# Nanobody contacts on a y4mF family transcriptional regulator

The surface covered by this binder takes in a helix, short strands and the C-terminal tail of the target, a y4mF family transcriptional regulator from Pseudomonadaceae. The binder is a 118-residue nanobody with three variable loops, CDR1, CDR2 and CDR3. None of the binders was made or tested, so structures and binding outcomes alike are predictions.

Target sequence: MTPEQCAAARALLRWDQATLAEHAGVTRQTISSFERGARTLHPASHDGVEAAFIAAGVEFVENRGVILAKEEE

Starting nanobody: QVQLVEYGGGSVQAGGYLRLSCVASGSISSILNTGWYRQAPGKERELVASIHSNGFIFYADSVKGRFTISRDNAKNTVYLQMNSLKPEDTAVYYCAAIVLEGDAYRYWGQGTQVTVSS

Backbone model:
């Protein structure tokens, strides 16, 4: 997951950085620094962020894109 | 339209094992992702493991090293092998699949109960 994919996934879900941070169990500053490219994510934080997105219905496409699934009954 | 049915739930003592199956039927030609989720009473549904069409696998930290996800394409079935079960693994387990049918859609199974007693 790239910084750009993270920001795009948040936009698809209409989550701000604070909302993602809450779901992922990290601080908002951690998300902000990652998305600006200022820092990489620690492996545990990276896994927590990806888990939050996957649970919300996001699919990552290689290192190039993101898809948000619509929910069915 | 995709239907998912979970099999393999049940009761087991701590330290035991179970294998769950998620059988997909219907318009299954473009499944992008199949995952296992669980929901304990009073808790939010959480991702346990997922297997992607390109072979990438994700595990939640709470199950790493104990659970294994796998896929048998000939049977349209995704398995979750659950070893070293703990009482905190007690939940309803759901299968879900993301399918590309023009748009992407996520379909859910009905769930299967897993109960781990100490």

Numbering runs sequentially along each chain and follows no antibody scheme. Every mutation is made in the binder, starting from the baseline, meaning the best design so far.

## CDR3 and the surroundings of target Glu59

Q: Trial 1 changes Asn54 to Thr and Arg106 to His. Asn54 only grazes target Glu62. Arg106 hydrogen-bonds to the backbone of target Ile54 and Ala55, pairs its own backbone with target Lys70 and Glu72, and forms a salt bridge with target Glu71. What is the binding verdict?

A: Unfavorable: much weaker predicted binding, with no reliable model of the complex. Histidine probably lacks the reach and charge to link helix and tail, although the two mutations cannot be judged separately.

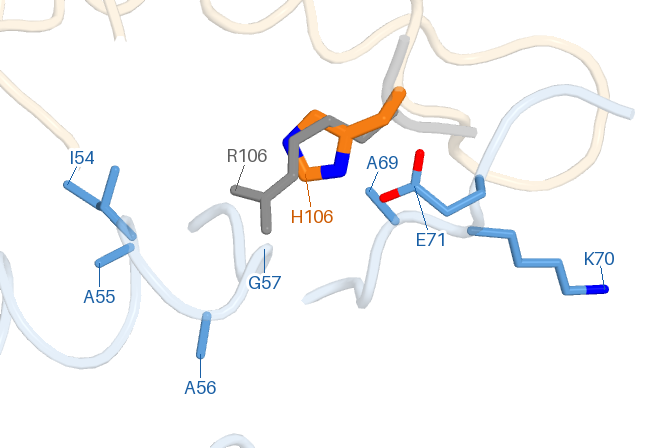
Arg106 to His, with the old side chain gray, the new one orange, and target residues including Ile54, Ala55 and Glu71 blue. Throughout, dashed lines are the polar contacts of just the one model drawn; only those that persist from model to model count as bonds in the text.

Q: Trial 2 changes Ala104 to Leu. Ala104 rests against target Ala69 and makes a backbone hydrogen bond with target Lys70. How does this variant fare against the baseline?

A: It is predicted to fare worse, and its placement is uncertain. A bulky side chain may be hard to accommodate where the two backbones run so close.

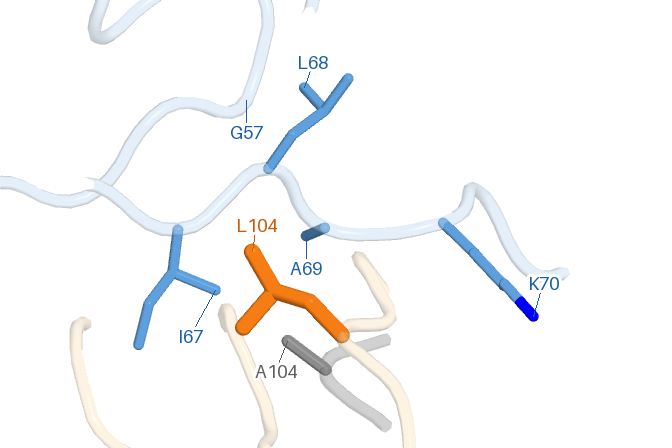
Ala104 to Leu beside target Ile67, Ala69 and Lys70.

Q: Trial 3 changes Asn33 to Glu in CDR1, where the asparagine hydrogen-bonds to target Glu59. Does this help or hurt?

A: It hurts predicted binding badly, and no clear binding arrangement emerges. The likely cause is repulsion between the new carboxylate and that of target Glu59.

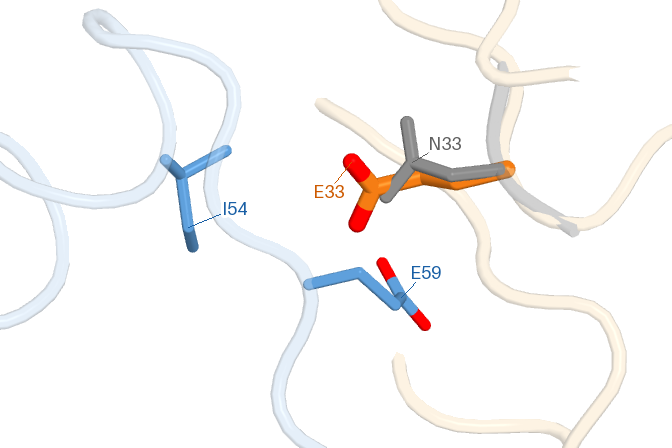
Asn33 to Glu near target Ile54 and Glu59.

Q: Trial 4 changes His52 to Arg in CDR2. His52 also hydrogen-bonds to target Glu59. What is the verdict?

A: Indifferent: no real change in predicted binding, so His52 stays. Arginine forms salt bridges with target Glu50 and Glu59, but the cost of ordering and desolvating its long side chain may cancel the gain.

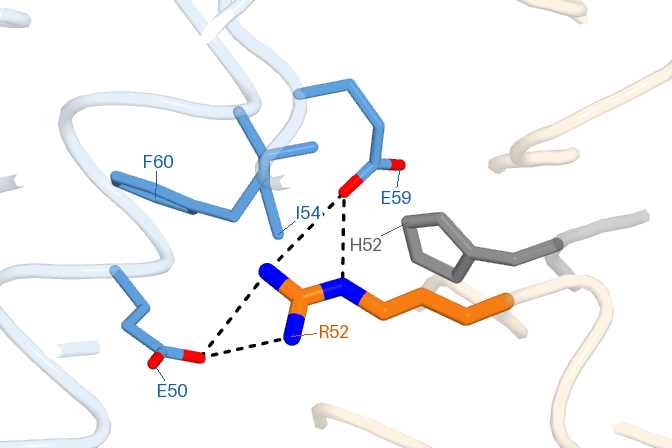
His52 to Arg among target Glu50, Ile54 and Glu59.

Q: Trial 5 combines Leu32 to Glu with Arg106 to Phe. Leu32 lightly brushes target Glu59 and Ile67, while Arg106 links the target's helix and tail. How does the pair fare?

A: It fares far worse in the prediction, with no dependable placement. Glu32 could repel target Glu59, and phenylalanine cannot supply arginine's side-chain hydrogen bonds or charge. Either or both may be responsible.

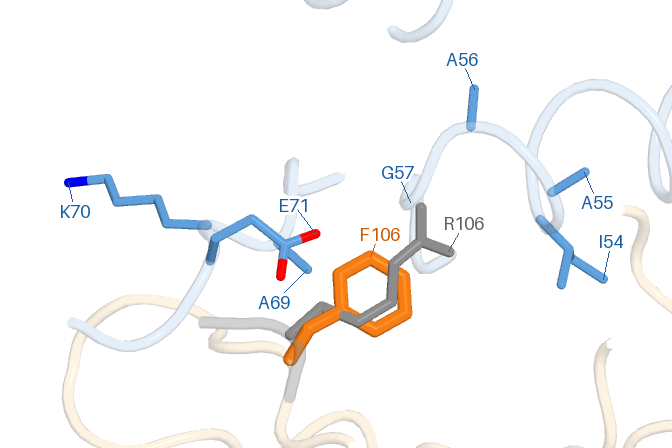
Arg106 to Phe with target Ile54, Ala55, Lys70 and Glu71.

Q: Trial 6 changes Asn33 to Leu, again replacing the amide that bonds to target Glu59. Does it help or hurt?

A: It hurts greatly in the model, leaving the complex unresolved. Since both an acidic and a hydrophobic replacement fail, this position seems to prefer a compact, neutral, polar side chain.

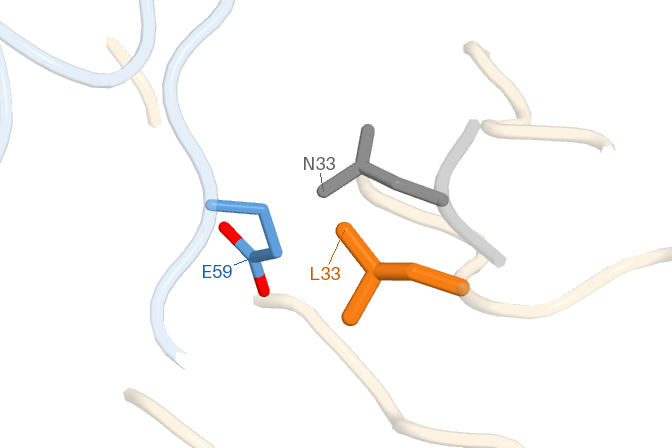
Asn33 to Leu next to target Glu59.

Q: Trial 7 pairs His52 to Tyr with Tyr107 to Arg. His52 bonds to target Glu59, and Tyr107 lies against target Glu72. What is the binding verdict?

A: Unfavorable: binding is expected to be much weaker. The new contacts cannot be read with confidence. Tyrosine may crowd position 52, or the ring at 107 may be missed, but the trial isolates neither.

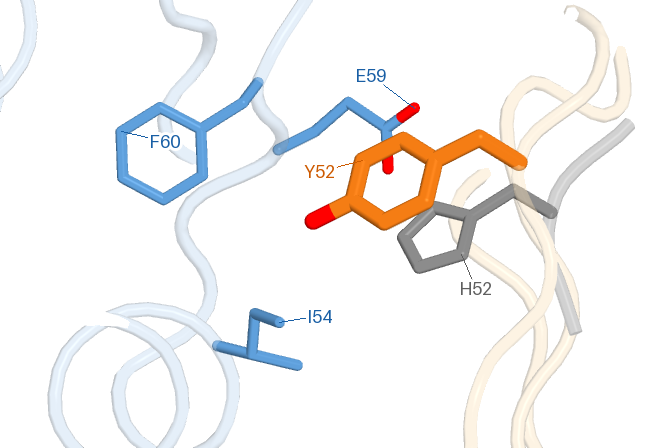
His52 to Tyr near target Ile54, Glu59 and Phe60.

Q: Trial 8 changes Ile98 to Leu in CDR3. Ile98 sits against target Gly57 and Ala69. How does it fare?

A: It is predicted to fare far worse, with no convincing fit to the target. The two side chains match in size and are both hydrophobic, so shape probably matters: isoleucine branches at the beta carbon, leucine one carbon farther out.

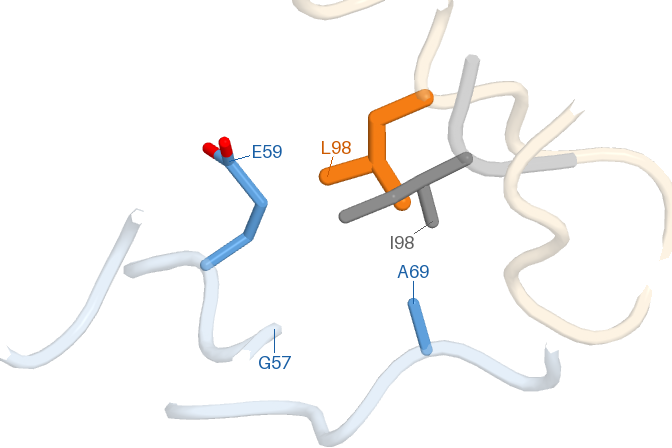
Ile98 to Leu beside target Gly57, Glu59 and Ala69.

## The helix face and CDR1

Q: Trial 9 changes Phe58 to Arg in CDR2. The ring covers Asp47, Ala51 and Ile54 on the target's helix. Does this help or hurt?

A: Neither, by prediction, and the starting design remains the baseline. Arg58 still touches target Ile54 and forms a salt bridge with target Glu50, while binder Leu47 reaches target Ala51. These gains may simply offset the lost aromatic packing.

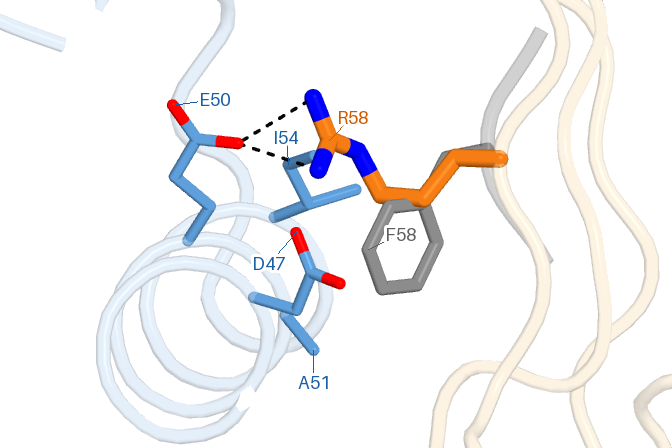
Phe58 to Arg facing target Asp47, Glu50, Ala51 and Ile54.

Q: Trial 10 changes Leu32 to Arg. The leucine makes only glancing contact with target Glu59 and Ile67. What is the verdict?

A: Favorable: stronger predicted binding, and Arg32 joins the baseline. It lies against target Glu59 and forms a salt bridge, which plausibly explains the gain.

The wider interface shifts too. Binder Leu47 moves from target Ile54 to Ala51 and Ala55, and binder Phe56 meets target Asp47, which no longer sits close to the like charge of binder Asp61. Binder Asn33 loses its hydrogen bond to target Glu59, so that bond alone may not explain its earlier sensitivity.

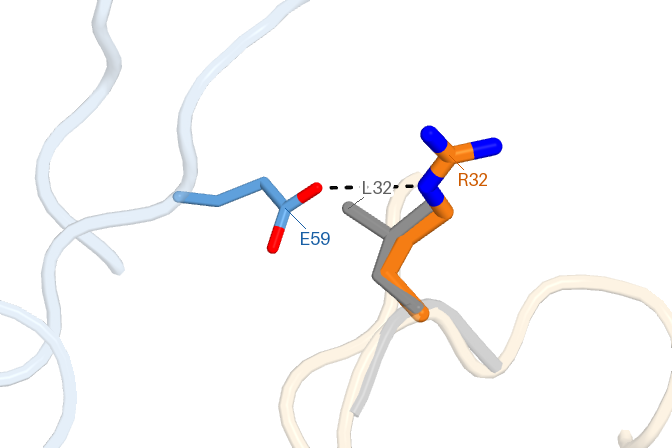
Leu32 to Arg alongside target Glu59.

## CDR3 along the target's tail

Q: Trial 11 changes Tyr107 to Val, where the tyrosine leans on target Glu72. How does it fare against the baseline?

A: It fares worse in the prediction and is dropped. Valine still touches target Glu72, and binder Ile98 regains contact with target Ala69, so the contacts do not explain the decline. The larger ring may cover the tail better.

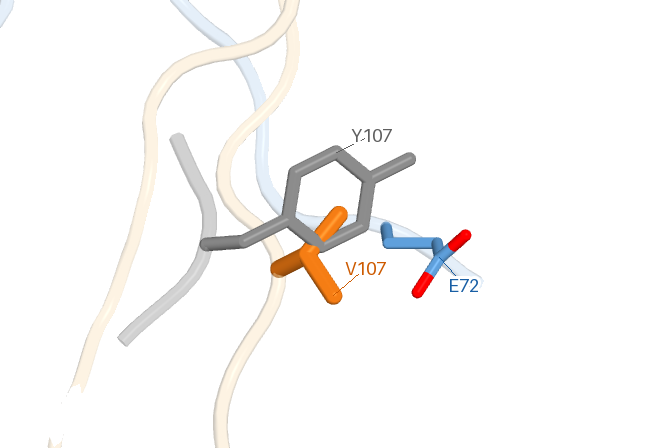
Tyr107 to Val beside target Glu72.

Q: Trial 12 changes Tyr105 to Asp. Tyr105 rests on target Lys70 and Glu72. Does it help or hurt?

A: It hurts predicted binding severely, and the binder's position becomes uncertain. Although target Lys70 is positive, the tail ends in a run of glutamates that probably repels an added acid.

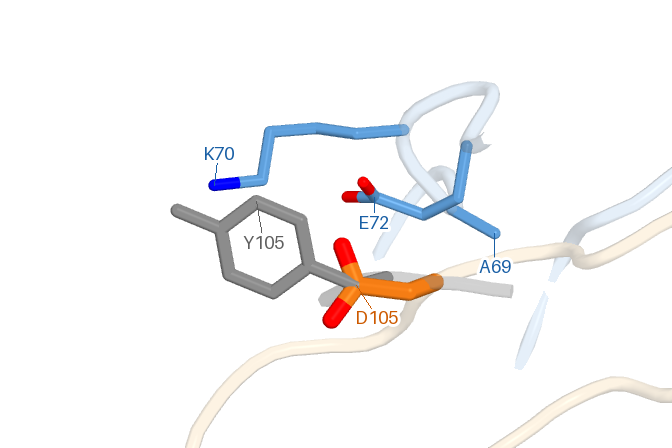
Tyr105 to Asp with target Ala69, Lys70 and Glu72.

Q: Trial 13 combines Arg32 to Tyr with Arg106 to Asn. Arg32 pairs with target Glu59, while Arg106 holds target Glu71 and the backbone of both helix and tail. What is the binding verdict?

A: Unfavorable: much weaker computed binding, without a trustworthy structure. Removing positive charges from opposite an acidic surface is a likely cause, though each mutation's share is unknown.

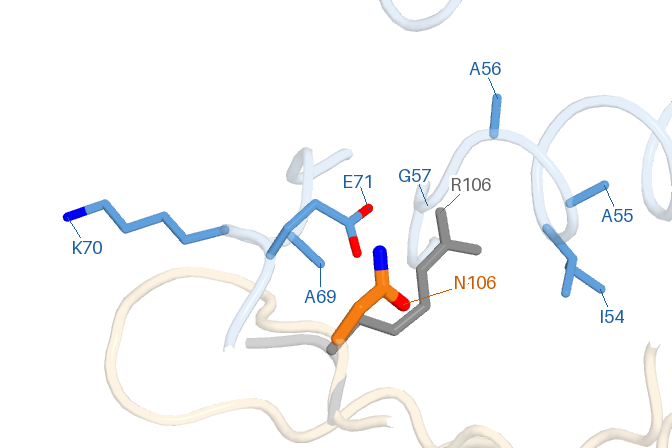
Arg106 to Asn near target Ile54, Ala55 and Glu71.

## The patch around target Ala69 and the neighboring helix

Q: Trial 14 changes Ile98 to Asn. In this baseline, Ile98 contacts target Gly57. How does the variant fare?

A: It is predicted to fare far worse. Asn98 hydrogen-bonds to target Glu59, and binder Asn33 touches target Ile54. A new polar contact apparently cannot make up for losing a well-fitted hydrophobic side chain.

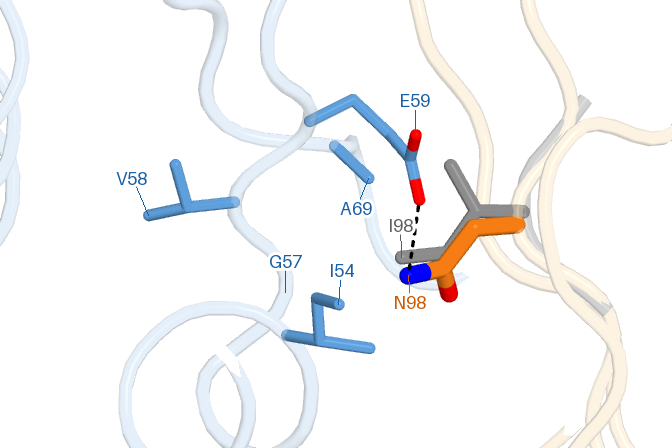
Ile98 to Asn among target Gly57, Glu59 and Ala69.

Q: Trial 15 pairs Phe58 to Val with Tyr105 to Ser. Phe58 now touches target Ala51, and Tyr105 lies over target Lys70 and Glu72. Does the pair help or hurt?

A: It helps predicted binding, and both mutations are carried forward. Val58 keeps the contact with target Ala51, and Ser105 hydrogen-bonds to target Glu72. Binder Leu47, Ile98 and Leu100 gain packing against target Ile54, Ala69 and Ile67, respectively, while binder Tyr37, Phe56 and Asp103 lose theirs against target Ala55, Asp47 and Lys70.

Smaller side chains may let the surfaces settle differently, and a neutral hydroxyl should suit the acidic tail better than aspartate does. Neither mutation can be credited alone.

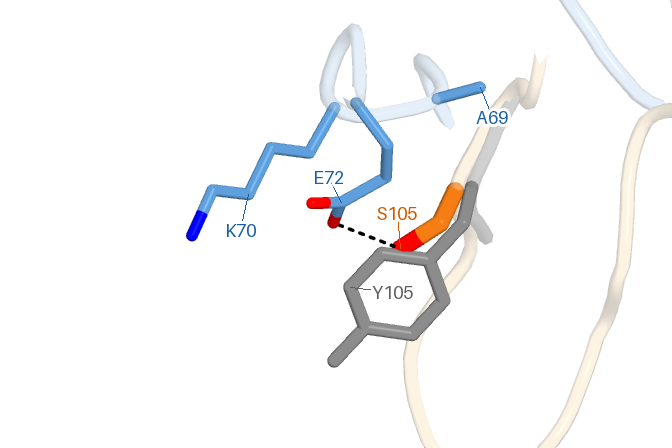
Tyr105 to Ser beside target Ala69, Lys70 and Glu72.

Q: Trial 16 changes Ile98 to Val, with the isoleucine again resting on target Gly57 and Ala69. What is the verdict?

A: Indifferent: no real change in modelled binding, so Ile98 stays. Val98 touches target Glu59 and Ala69. Binder Arg32 recovers a salt bridge to target Glu59 that has lapsed in the baseline, while binder Leu100 leaves target Ile67. Valine shares isoleucine's beta branch, which may be why it is tolerated when leucine and asparagine are not.

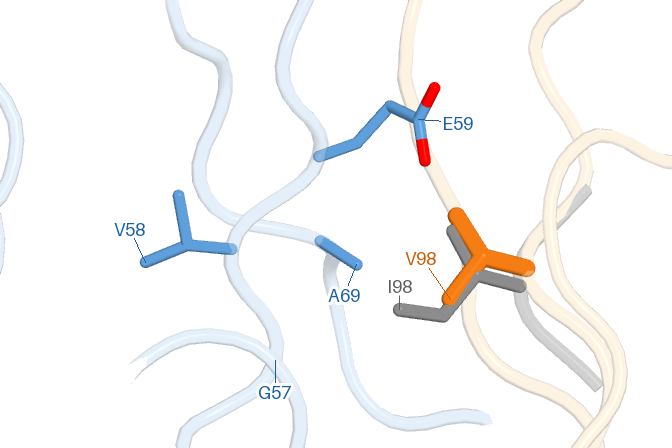
Ile98 to Val with target Gly57, Glu59 and Ala69.

Q: Trial 17 changes Ala104 to Leu on the current baseline. Here Ala104 touches target Ile67 and Ala69 and bonds to the backbone of target Lys70. How does it fare?

A: It fares far worse in the prediction. Leucine keeps those contacts and reaches target Glu59, and binder Tyr37 and Lys64 regain contacts with the helix. However, binder Ile98 loses its packing against target Gly57 and Ala69, as does binder Arg32 against target Glu59. The added bulk seems to displace its neighbors.

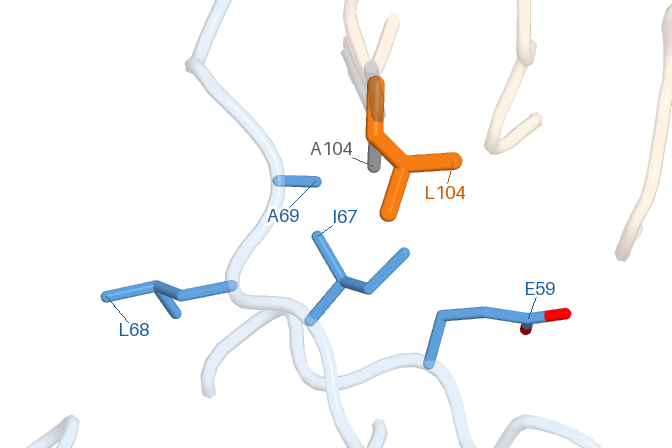
Ala104 to Leu near target Glu59, Ile67 and Ala69.

Q: Trial 18 changes Phe56 to Tyr in CDR2, where the ring lies against target Glu50. Does it help or hurt?

A: It helps predicted binding, and Tyr56 is kept. The ring stays on target Glu50 while the hydroxyl hydrogen-bonds to target Asp47, and the salt bridge from binder Arg32 to target Glu59 returns. The benefit probably comes from adding a polar bond without giving up packing.

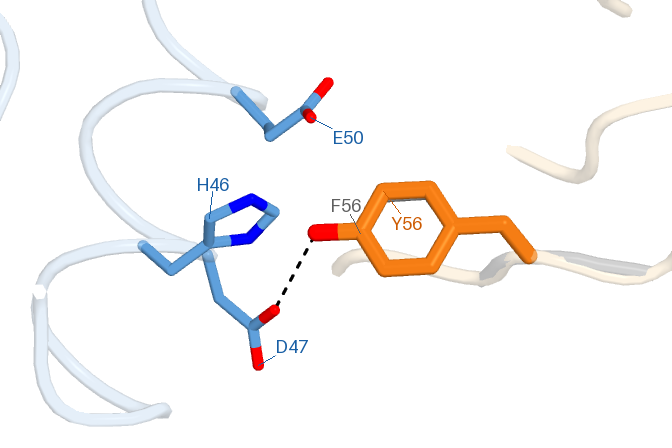
Phe56 to Tyr facing target His46, Asp47 and Glu50.

## The whole interface

The best design comes from trial 18 and carries Leu32 to Arg, Phe56 to Tyr, Phe58 to Val and Tyr105 to Ser. Its predicted binding is far better than that of the starting nanobody, and its interface is modelled with confidence.

Final nanobody: QVQLVEYGGGSVQAGGYLRLSCVASGSISSIRNTGWYRQAPGKERELVASIHSNGYIVYADSVKGRFTISRDNAKNTVYLQMNSLKPEDTAVYYCAAIVLEGDASRYWGQGTQVTVSS

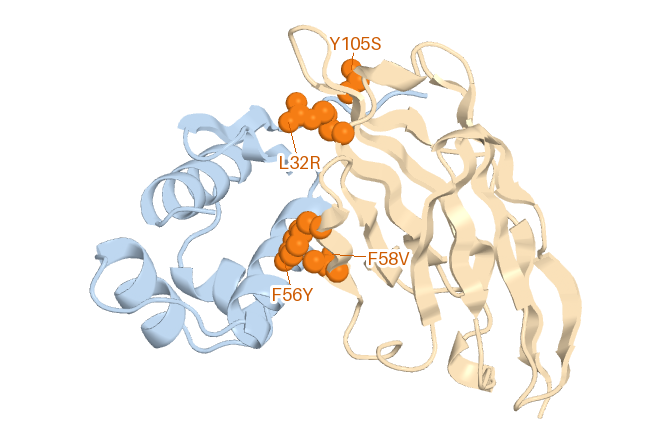
The final complex, with the target pale blue, the binder pale orange, and side chains that differ from the start as orange spheres.

The predictions favor a binder that meets this target's acidic side chains with positive charges and hydrogen-bond donors. Binder Arg32 and His52 engage target Glu59, Tyr56 reaches target Asp47, and Ser105 and Trp108 bond to target Glu72 and Glu71. Binder Ala104 and Arg106 pair their backbones with the tail, and the arginine also ties the tail to the helix. It looks worth keeping, although it is only ever replaced alongside another mutation.

Between these polar contacts, the predictions favor a close hydrophobic fit from the binder: Leu47 on the helix, beta-branched isoleucine or valine at 98, and a small alanine at 104. They also prefer asparagine at 33 and tyrosine at 107, while position 58 accepts quite different side chains.

They argue against acids near target Glu59 or the tail, leucine at binder positions 33, 98 or 104, and asparagine at 98. An extra salt bridge or hydrogen bond does not by itself improve predicted binding, so each should be weighed against the packing it replaces.